The starting design is an antibody Fv that sits across a strand, a loop and a helix of its target, UDP-glucose 4-epimerase from Paraburkholderia. All structures and binding effects here are computed, and would need confirming by experiment.

Target: MNLSGKVDGDGWTVTACARESGTEFGCLIGTSVAAPDGVVVREFTHDRNFSTPQEAVLDGLKQGMSWVDLTTSNTICAA

Starting design: VH: QVQLVQSGAEVKKPGASVKVSCKAFGYIFTRRKIHWVRQAPGQGLEWVGWIGLRRGRTNYAQKFQGRVTMTRDTSISTAYMELSRLRSDDTAVYYCARDLGFFLPFDIWGQGTMVTVSS VL: DIQMTQSPSSVSASVGDRVTIACRASESVDIQLNWYQQRPGKAPQLLIYASYLLHSGVPSRFSGSGSGTDFTLTINSLQPEDFATYYCQQDWDYPLTFGGGTKLEIK

A model of the two together, with the target as the first chain:
Amino acid sequence: MNLSGKVDGDGWTVTACARESGTEFGCLIGTSVAAPDGVVVREFTHDRNFSTPQEAVLDGLKQGMSWVDLTTSNTICAA
Amino acid sequence: QVQLVQSGAEVKKPGASVKVSCKAFGYIFTRRKIHWVRQAPGQGLEWVGWIGLRRGRTNYAQKFQGRVTMTRDTSISTAYMELSRLRSDDTAVYYCARDLGFFLPFDIWGQGTMVTVSS
Amino acid sequence: DIQMTQSPSSVSASVGDRVTIACRASESVDIQLNWYQQRPGKAPQLLIYASYLLHSGVPSRFSGSGSGTDFTLTINSLQPEDFATYYCQQDWDYPLTFGGGTKLEIK
Repeated sequence: MNLSGKVDGDGWTVTACARESGTEFGCLIGTSVAAPDGVVVREFTHDRNFSTPQEAVLDGLKQGMSWVDLTTSNTICAA
Repeated sequence: QVQLVQSGAEVKKPGASVKVSCKAFGYIFTRRKIHWVRQAPGQGLEWVGWIGLRRGRTNYAQKFQGRVTMTRDTSISTAYMELSRLRSDDTAVYYCARDLGFFLPFDIWGQGTMVTVSS
Repeated sequence: DIQMTQSPSSVSASVGDRVTIACRASESVDIQLNWYQQRPGKAPQLLIYASYLLHSGVPSRFSGSGSGTDFTLTINSLQPEDFATYYCQQDWDYPLTFGGGTKLEIK
């Protein structure tokens, strides 16, 4: 199943793509954040698998948006 | 209590401009976008565009590109939509709505502003 | 633009009935499909987002399903307050677009 989701914000985007992993679904998360010198792009895999592709996408978007929120608030330095 | 409060009804002549305001209460204004959606009398809903409130970036439906300008004043938690070169088919209720940014629905809507364009 | 087609455009039903409203997108919107309820003279109110998630405070008799191009809203055991107009809306691609609406009337 190739289910995916995307969210745009003011200067950022998040994508989530469900991926089959046996009988479960993992999620590939992408983030894009505008910065003074360009765009910071990251891609990472969700640390959990889910029973449905819908759950994988929804939780993937939530995790990606949490990362963006921390990054754009300058609460912590990103590695 | 989270709410969006819009300016009052407007009556305009063709060719004029209108500027509708949308003031936010009860949440951190700059963390989410404000969308504008209109509804002609007896008709469905039509998305006009959004404005990001922290940086002021905008995204307009192409139908309105060149006629719509969205702005905000973060010091008073207020977003604005200005529509120029008004035509009679611009007569509609104009709503502002907040998205969550989390899952992109419009969870809070203003009460609407009726804009009537007539000669 | 992604066109959203709702059917039926209106439906008459009685309190206690089960009603299903369909929404079709002209191209895939994955799960990014929302449902709104609008009472006459009022702003729309969010019912369901991400195809099937109930917004806070929405009664469990409402449910949504679908992904890709075909979506449904189901109301089990209609109540008097459910008579309104319902809109689907995709938030997958710009411009954001709404279905034409389904007016649910008392029989």

HC and LC mark the binder's heavy and light chains, each numbered sequentially. LC Asp30, Gln32, Trp92 and Tyr94 line the target strand from Ser4 to Asp8, while the HC CDR-H2 loop gathers around target Asp10. Along the helix, LC Ile31, Tyr52 and Leu53 join HC Phe103 against target Leu58. Farther on, HC Phe102 rests on target Lys62 and Met65, and HC Arg31 forms a salt bridge with target Asp69.

## Step 1: HC 54 and LC 32

Could HC R54G/LC Q32F give the binder a tighter hold? No, the predicted hold is looser, and the starting design remains our template.

In the template, HC Arg54 hydrogen-bonds through its backbone to target Asp10, and LC Gln32 bonds to the backbone of target Lys6. The variant cannot be placed reliably. Glycine may slacken the loop, and phenylalanine cannot supply glutamine's hydrogen bond, so either change could be responsible.

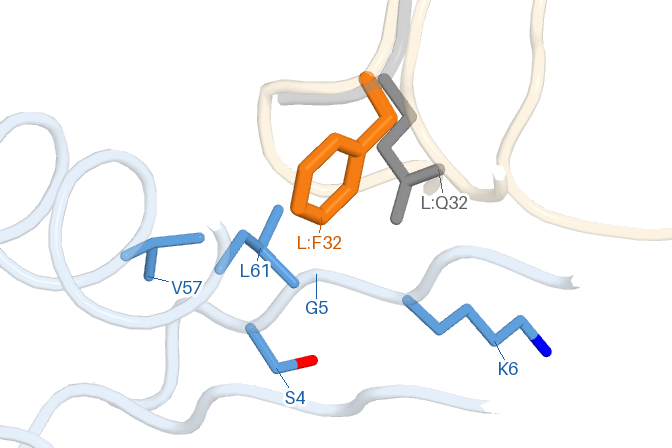
LC Q32F laid onto the template's pose, with the old side chain gray, the new one orange, and target Ser4, Gly5, Lys6, Val57 and Leu61 blue. These views use one predicted model apiece and draw its polar contacts as dashes; the description keeps to bonds found in a majority of the models.

## Step 2: HC 57 and LC 32

Would HC R57N/LC Q32M disrupt binding? Yes, modelled binding suffers, and the template stays.

HC Arg57 lies against target Asp10 and Gly11, but the variant's contacts are uncertain. Methionine is about as long as glutamine and lacks its amide, so losing the bond to target Lys6 is one plausible cost.

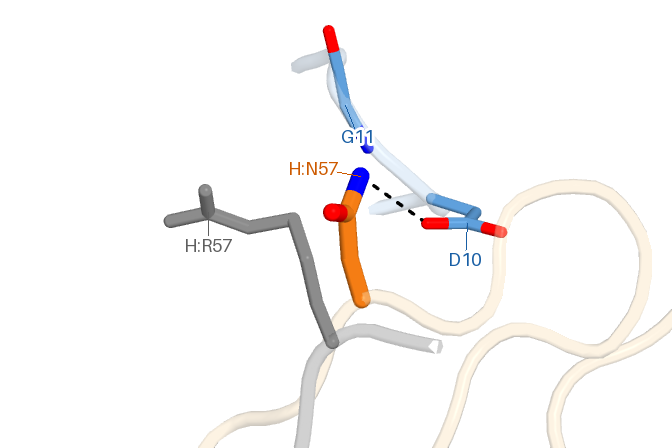
HC R57N beside target Asp10 and Gly11.

## Step 3: HC 57 and LC 31

Is the HC R57N/LC I31L version a better binder than the template? Yes, it is predicted to be better, and it becomes the template.

HC Asn57 hydrogen-bonds to target Asp10 through both backbone and side chain, where arginine only packed. LC Leu31 keeps target Leu3 and Val57 and trades Leu58 for Gln54, while some LC packing on target Ser4 and Gly5 is lost. The new bonds may explain the gain, though neither change is isolated. Since R57N also appears in step 2, suspicion there shifts toward Q32M.

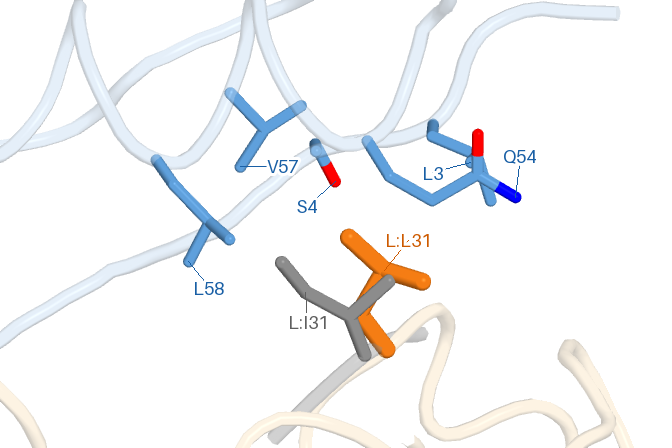
LC I31L among target Leu3, Ser4, Gln54, Val57 and Leu58.

## Step 4: HC 54 and LC 94

Would we regret ordering HC R54S/LC Y94W? Probably; predicted binding gets far worse, so both changes are dropped.

No trustworthy pose emerges. Tryptophan is bulkier than LC Tyr94 and lacks the hydroxyl that bonds to target Asp8. Serine could keep the backbone bond from HC 54 to target Asp10, but might alter the loop's shape.

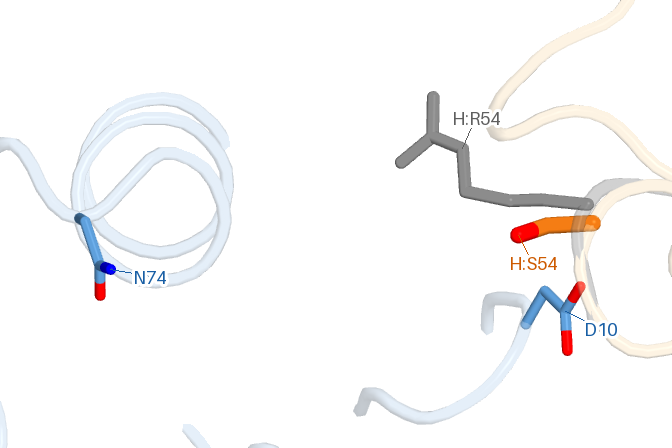
HC R54S near target Asp10 and Asn74.

## Step 5: LC 30

Could LC D30M tighten the hold? Yes, the computed hold is far tighter, and the change is carried forward.

LC Asp30 hydrogen-bonds to the side chain and backbone of target Ser4. Methionine gives that up to lie against target Leu3, and LC Trp92 regains contact with target Gly5. This change stands alone, so it earns the credit. Covering a leucine probably pays better than polar bonds for which an aspartate must shed water.

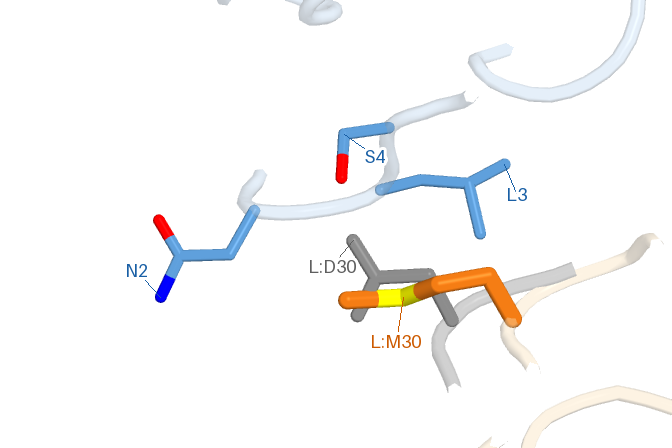
LC D30M beside target Asn2, Leu3 and Ser4.

## Step 6: HC 102

Would HC F102L disrupt binding? No, predicted binding looks undisturbed, and the template keeps phenylalanine.

Here HC Phe102 touches target Met65, while leucine reaches both Lys62 and Met65. HC Arg54 also gains a bond to the backbone of target Thr72, without evident benefit. The helix seems content with a hydrophobic partner that has no ring.

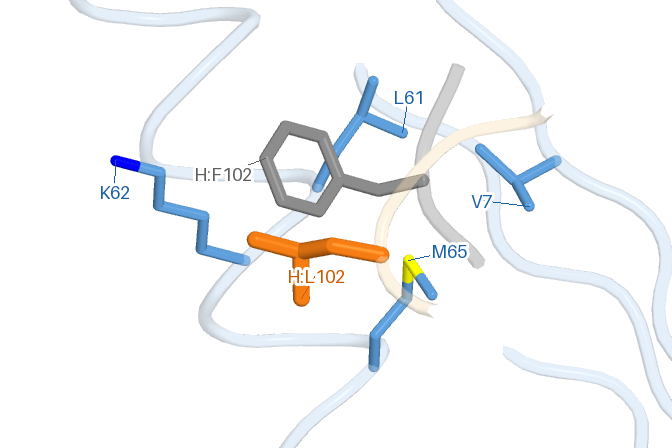
HC F102L with target Val7, Leu61, Lys62 and Met65.

## Step 7: LC 30 and 32

Is LC M30S/Q32M a better binder than the template? No, it is predicted to be much poorer, and is set aside.

With no dependable pose, we reason from the old contacts. Serine is probably too small and polar to cover target Leu3, and methionine at LC 32 again removes the amide that bonds to target Lys6.

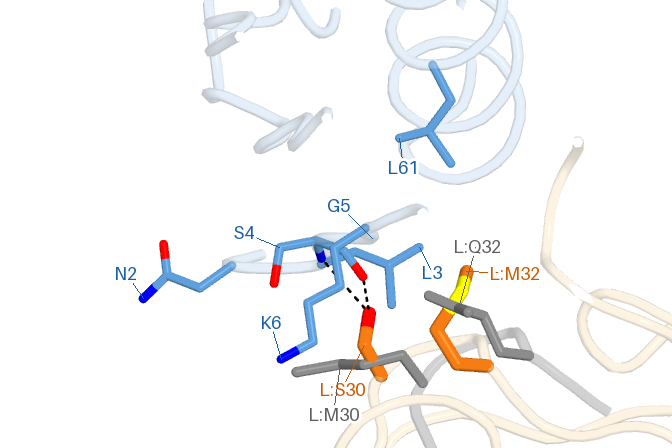
LC M30S/Q32M with target Asn2 through Lys6 and Leu61.

## Step 8: HC 52 and LC 31

Is HC G52N/LC L31I an order we would regret? Probably; computed binding falls sharply, and the template stands.

HC Gly52 only grazes target Asp10, and LC Leu31 meets target Leu3 and Gln54. The variant's placement is unresolved. Isoleucine already fits at LC 31 in the starting design, so the likelier trouble is a new side chain crowding or reshaping the HC loop.

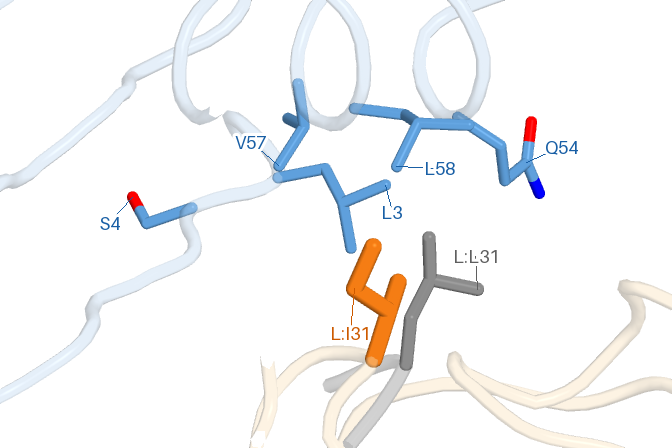
LC L31I among target Leu3, Ser4, Gln54, Val57 and Leu58.

## Step 9: LC 93

Could LC D93A give a firmer grip? No, the modelled grip is far looser, so aspartate stays.

LC Asp93 merely brushes target Lys6, and alanine makes no lasting contact. Elsewhere, HC Arg55 loses a bond to the backbone of target Ala34. These contacts hardly explain so large a drop; attraction to the lysine or support for the LC loop may be involved.

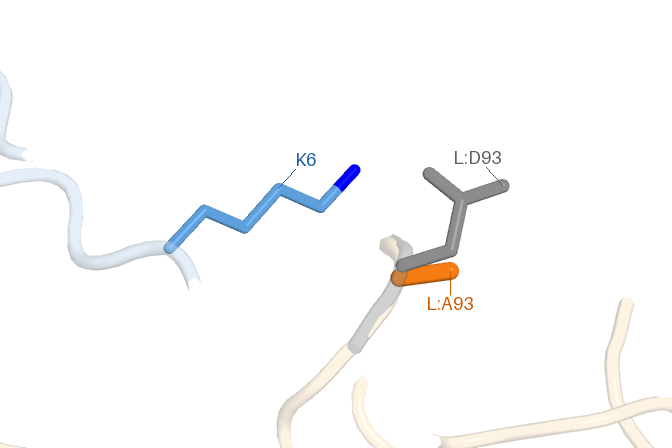
LC D93A near target Lys6.

## Step 10: HC 55 and LC 31

Would HC R55V/LC L31I disrupt binding? No, it enhances predicted binding, and both changes enter the template.

HC Val55 keeps the backbone bond and packing at target Asp10, but gives up arginine's contacts with target Ala34. LC Ile31 keeps target Leu3 and returns from Gln54 to Leu58. A compact residue may suit the HC loop, or isoleucine may fit better between the target's leucines; this pair cannot tell us which.

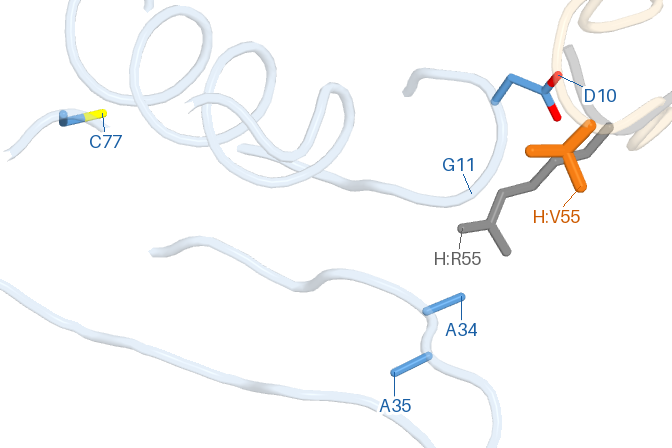
HC R55V with target Asp10, Gly11, Ala34, Ala35 and Cys77.

## Step 11: HC 55 and 105

Does HC V55R/P105A make a better binder than the template? No, a poorer one by prediction, and neither change is kept.

HC Arg55 adds contact with target Gly11 and recovers its bond to Ala34, and HC Asn57 gains packing on target Asp10. Extra contacts evidently need not help. Neither proline nor alanine at HC 105 steadily touches the target, so the cost could lie in lost loop stiffness or in restraining a flexible arginine.

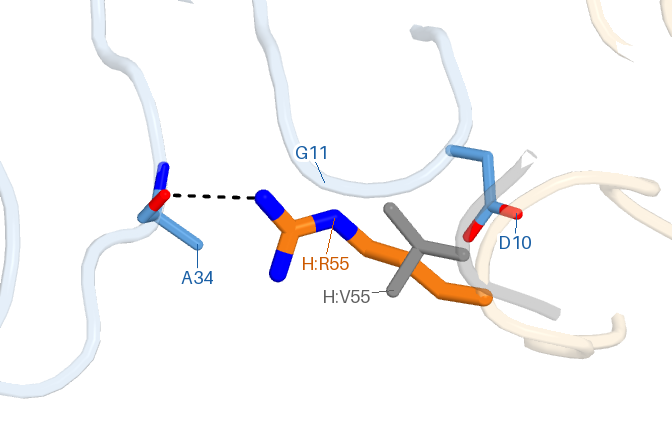
HC V55R beside target Asp10, Gly11 and Ala34.

## Step 12: HC 103 and LC 94

Would we be sorry to order HC F103T/LC Y94D? Not really; expected binding is about the same, and the template is retained.

HC Phe103's packing on target Leu58 disappears, as do LC Tyr94's contacts with target Asp8 and LC Trp92's backbone bond to target Lys6. New salt bridges may compensate, joining HC Arg32 to target Asp69 and LC Asp93 to target Lys6.

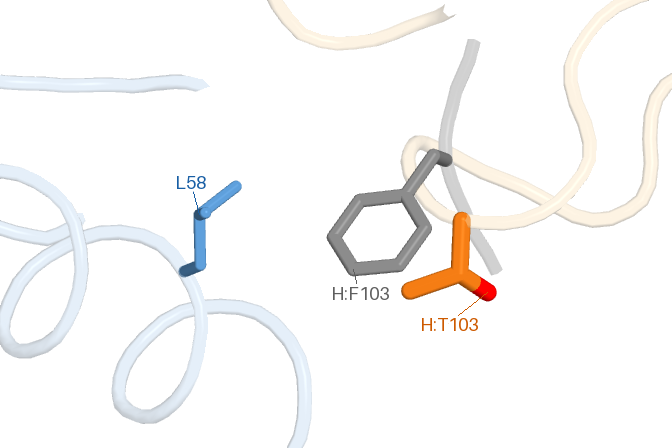
HC F103T beside target Leu58.

## Step 13: LC 31 and 50

Could LC I31V/A50Y strengthen the hold? No, the predicted hold stays similar, and we keep the template.

The shorter LC Val31 retains target Leu3 but loses Leu58. LC Tyr50 covers that leucine, which alanine scarcely reaches, and bonds to the target backbone at Gln54 and Leu58. Meanwhile LC Tyr52 loses its contact with target Leu58, so the gains and losses may cancel.

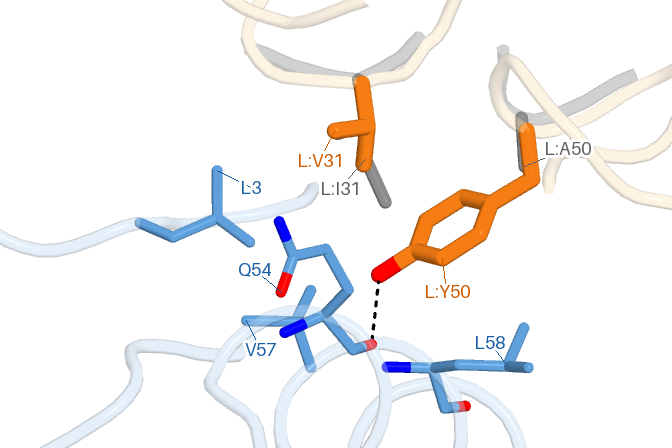
LC I31V/A50Y with target Leu3, Gln54, Val57 and Leu58.

## Step 14: HC 53

Would HC L53F upset binding? No, computed binding looks much the same, and leucine stays.

HC Leu53 bonds through its backbone to target Asp10, whereas phenylalanine makes only glancing contact. The neighbouring loop residues probably hold that aspartate well enough.

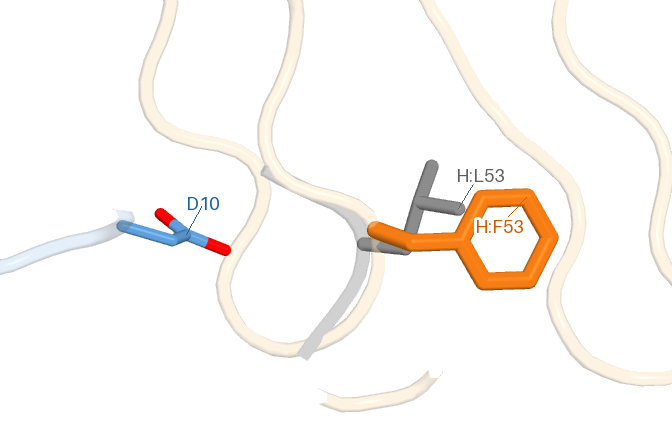
HC L53F near target Asp10.

## Step 15: HC 102

Does HC F102L give a better binder on the present template? No, the two are predicted to be on par, and the change is not adopted.

Phenylalanine lies on target Lys62 and Met65, while leucine shifts to Leu61 and Lys62. As in step 6, either hydrophobic shape appears to find a seat on the helix.

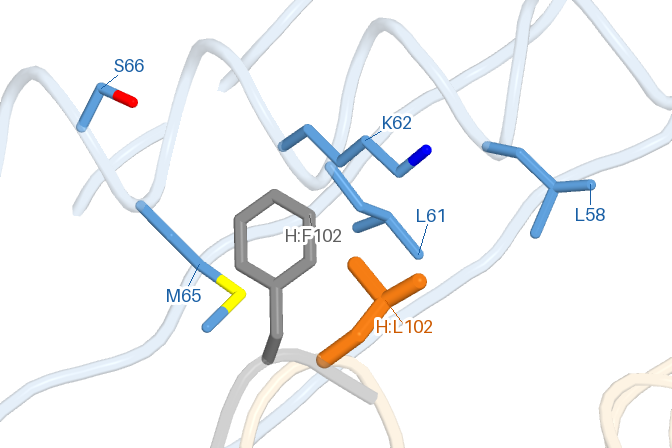
HC F102L with target Leu58, Leu61, Lys62, Met65 and Ser66.

## Step 16: HC 53 and 54

Would ordering HC L53R/R54Y be cause for regret? Probably; modelled binding is far worse, and the template is unchanged.

Both original residues offer backbone bonds to target Asp10, and the variant finds no convincing pose. Moving the charge and adding a ring may distort the loop, though we cannot separate the two changes.

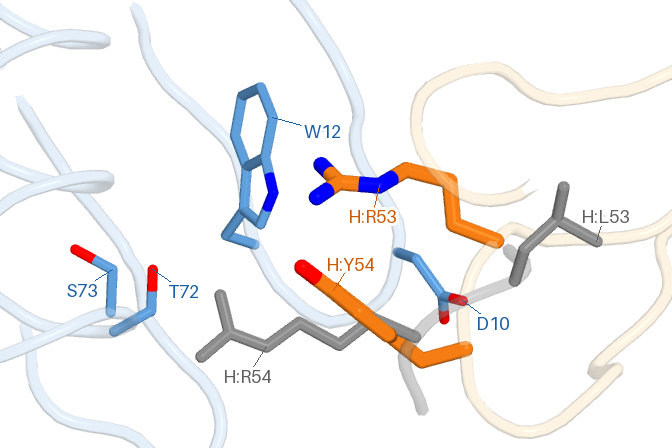
HC L53R/R54Y with target Asp10, Trp12, Thr72 and Ser73.

## What does this target want?

The best design is the template from step 10, predicted to bind far better than the start and modelled with a confident interface. It carries HC R55V/R57N and LC D30M, with LC 31 back at isoleucine.

Final design: VH: QVQLVQSGAEVKKPGASVKVSCKAFGYIFTRRKIHWVRQAPGQGLEWVGWIGLRVGNTNYAQKFQGRVTMTRDTSISTAYMELSRLRSDDTAVYYCARDLGFFLPFDIWGQGTMVTVSS VL: DIQMTQSPSSVSASVGDRVTIACRASESVMIQLNWYQQRPGKAPQLLIYASYLLHSGVPSRFSGSGSGTDFTLTINSLQPEDFATYYCQQDWDYPLTFGGGTKLEIK

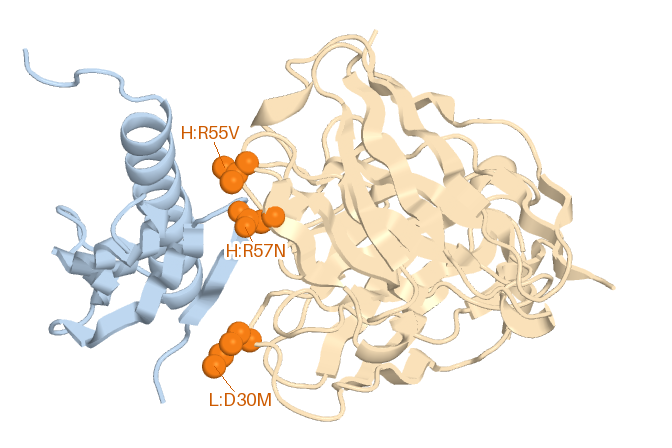
The final complex, with the target pale blue, the binder pale orange, and side chains that differ from the start as orange spheres.

The predictions favor hydrophobic cover for target Leu3 and Leu58, most clearly methionine at LC 30, supported by LC Ile31, Tyr52 and Leu53. Around target Asp10, they favor backbone hydrogen bonds from HC 53 through 57, with compact Val55 and the amide of Asn57, although each arrives alongside another change. Near target Lys6, they favor keeping LC Gln32, Trp92 and the acidic Asp93. HC Arg31 and Lys33 also contact target Asp69 and Asp8, but remain untested.

There is room for leucine or phenylalanine at HC 53 and 102, and the rings at HC 103 and LC 94 can give way together to threonine and aspartate. The predictions argue directly against alanine at LC 93. On the weaker evidence of paired changes, they also discourage hydrophobic replacements for LC Gln32, enlarging HC Gly52 and replacing HC Arg54.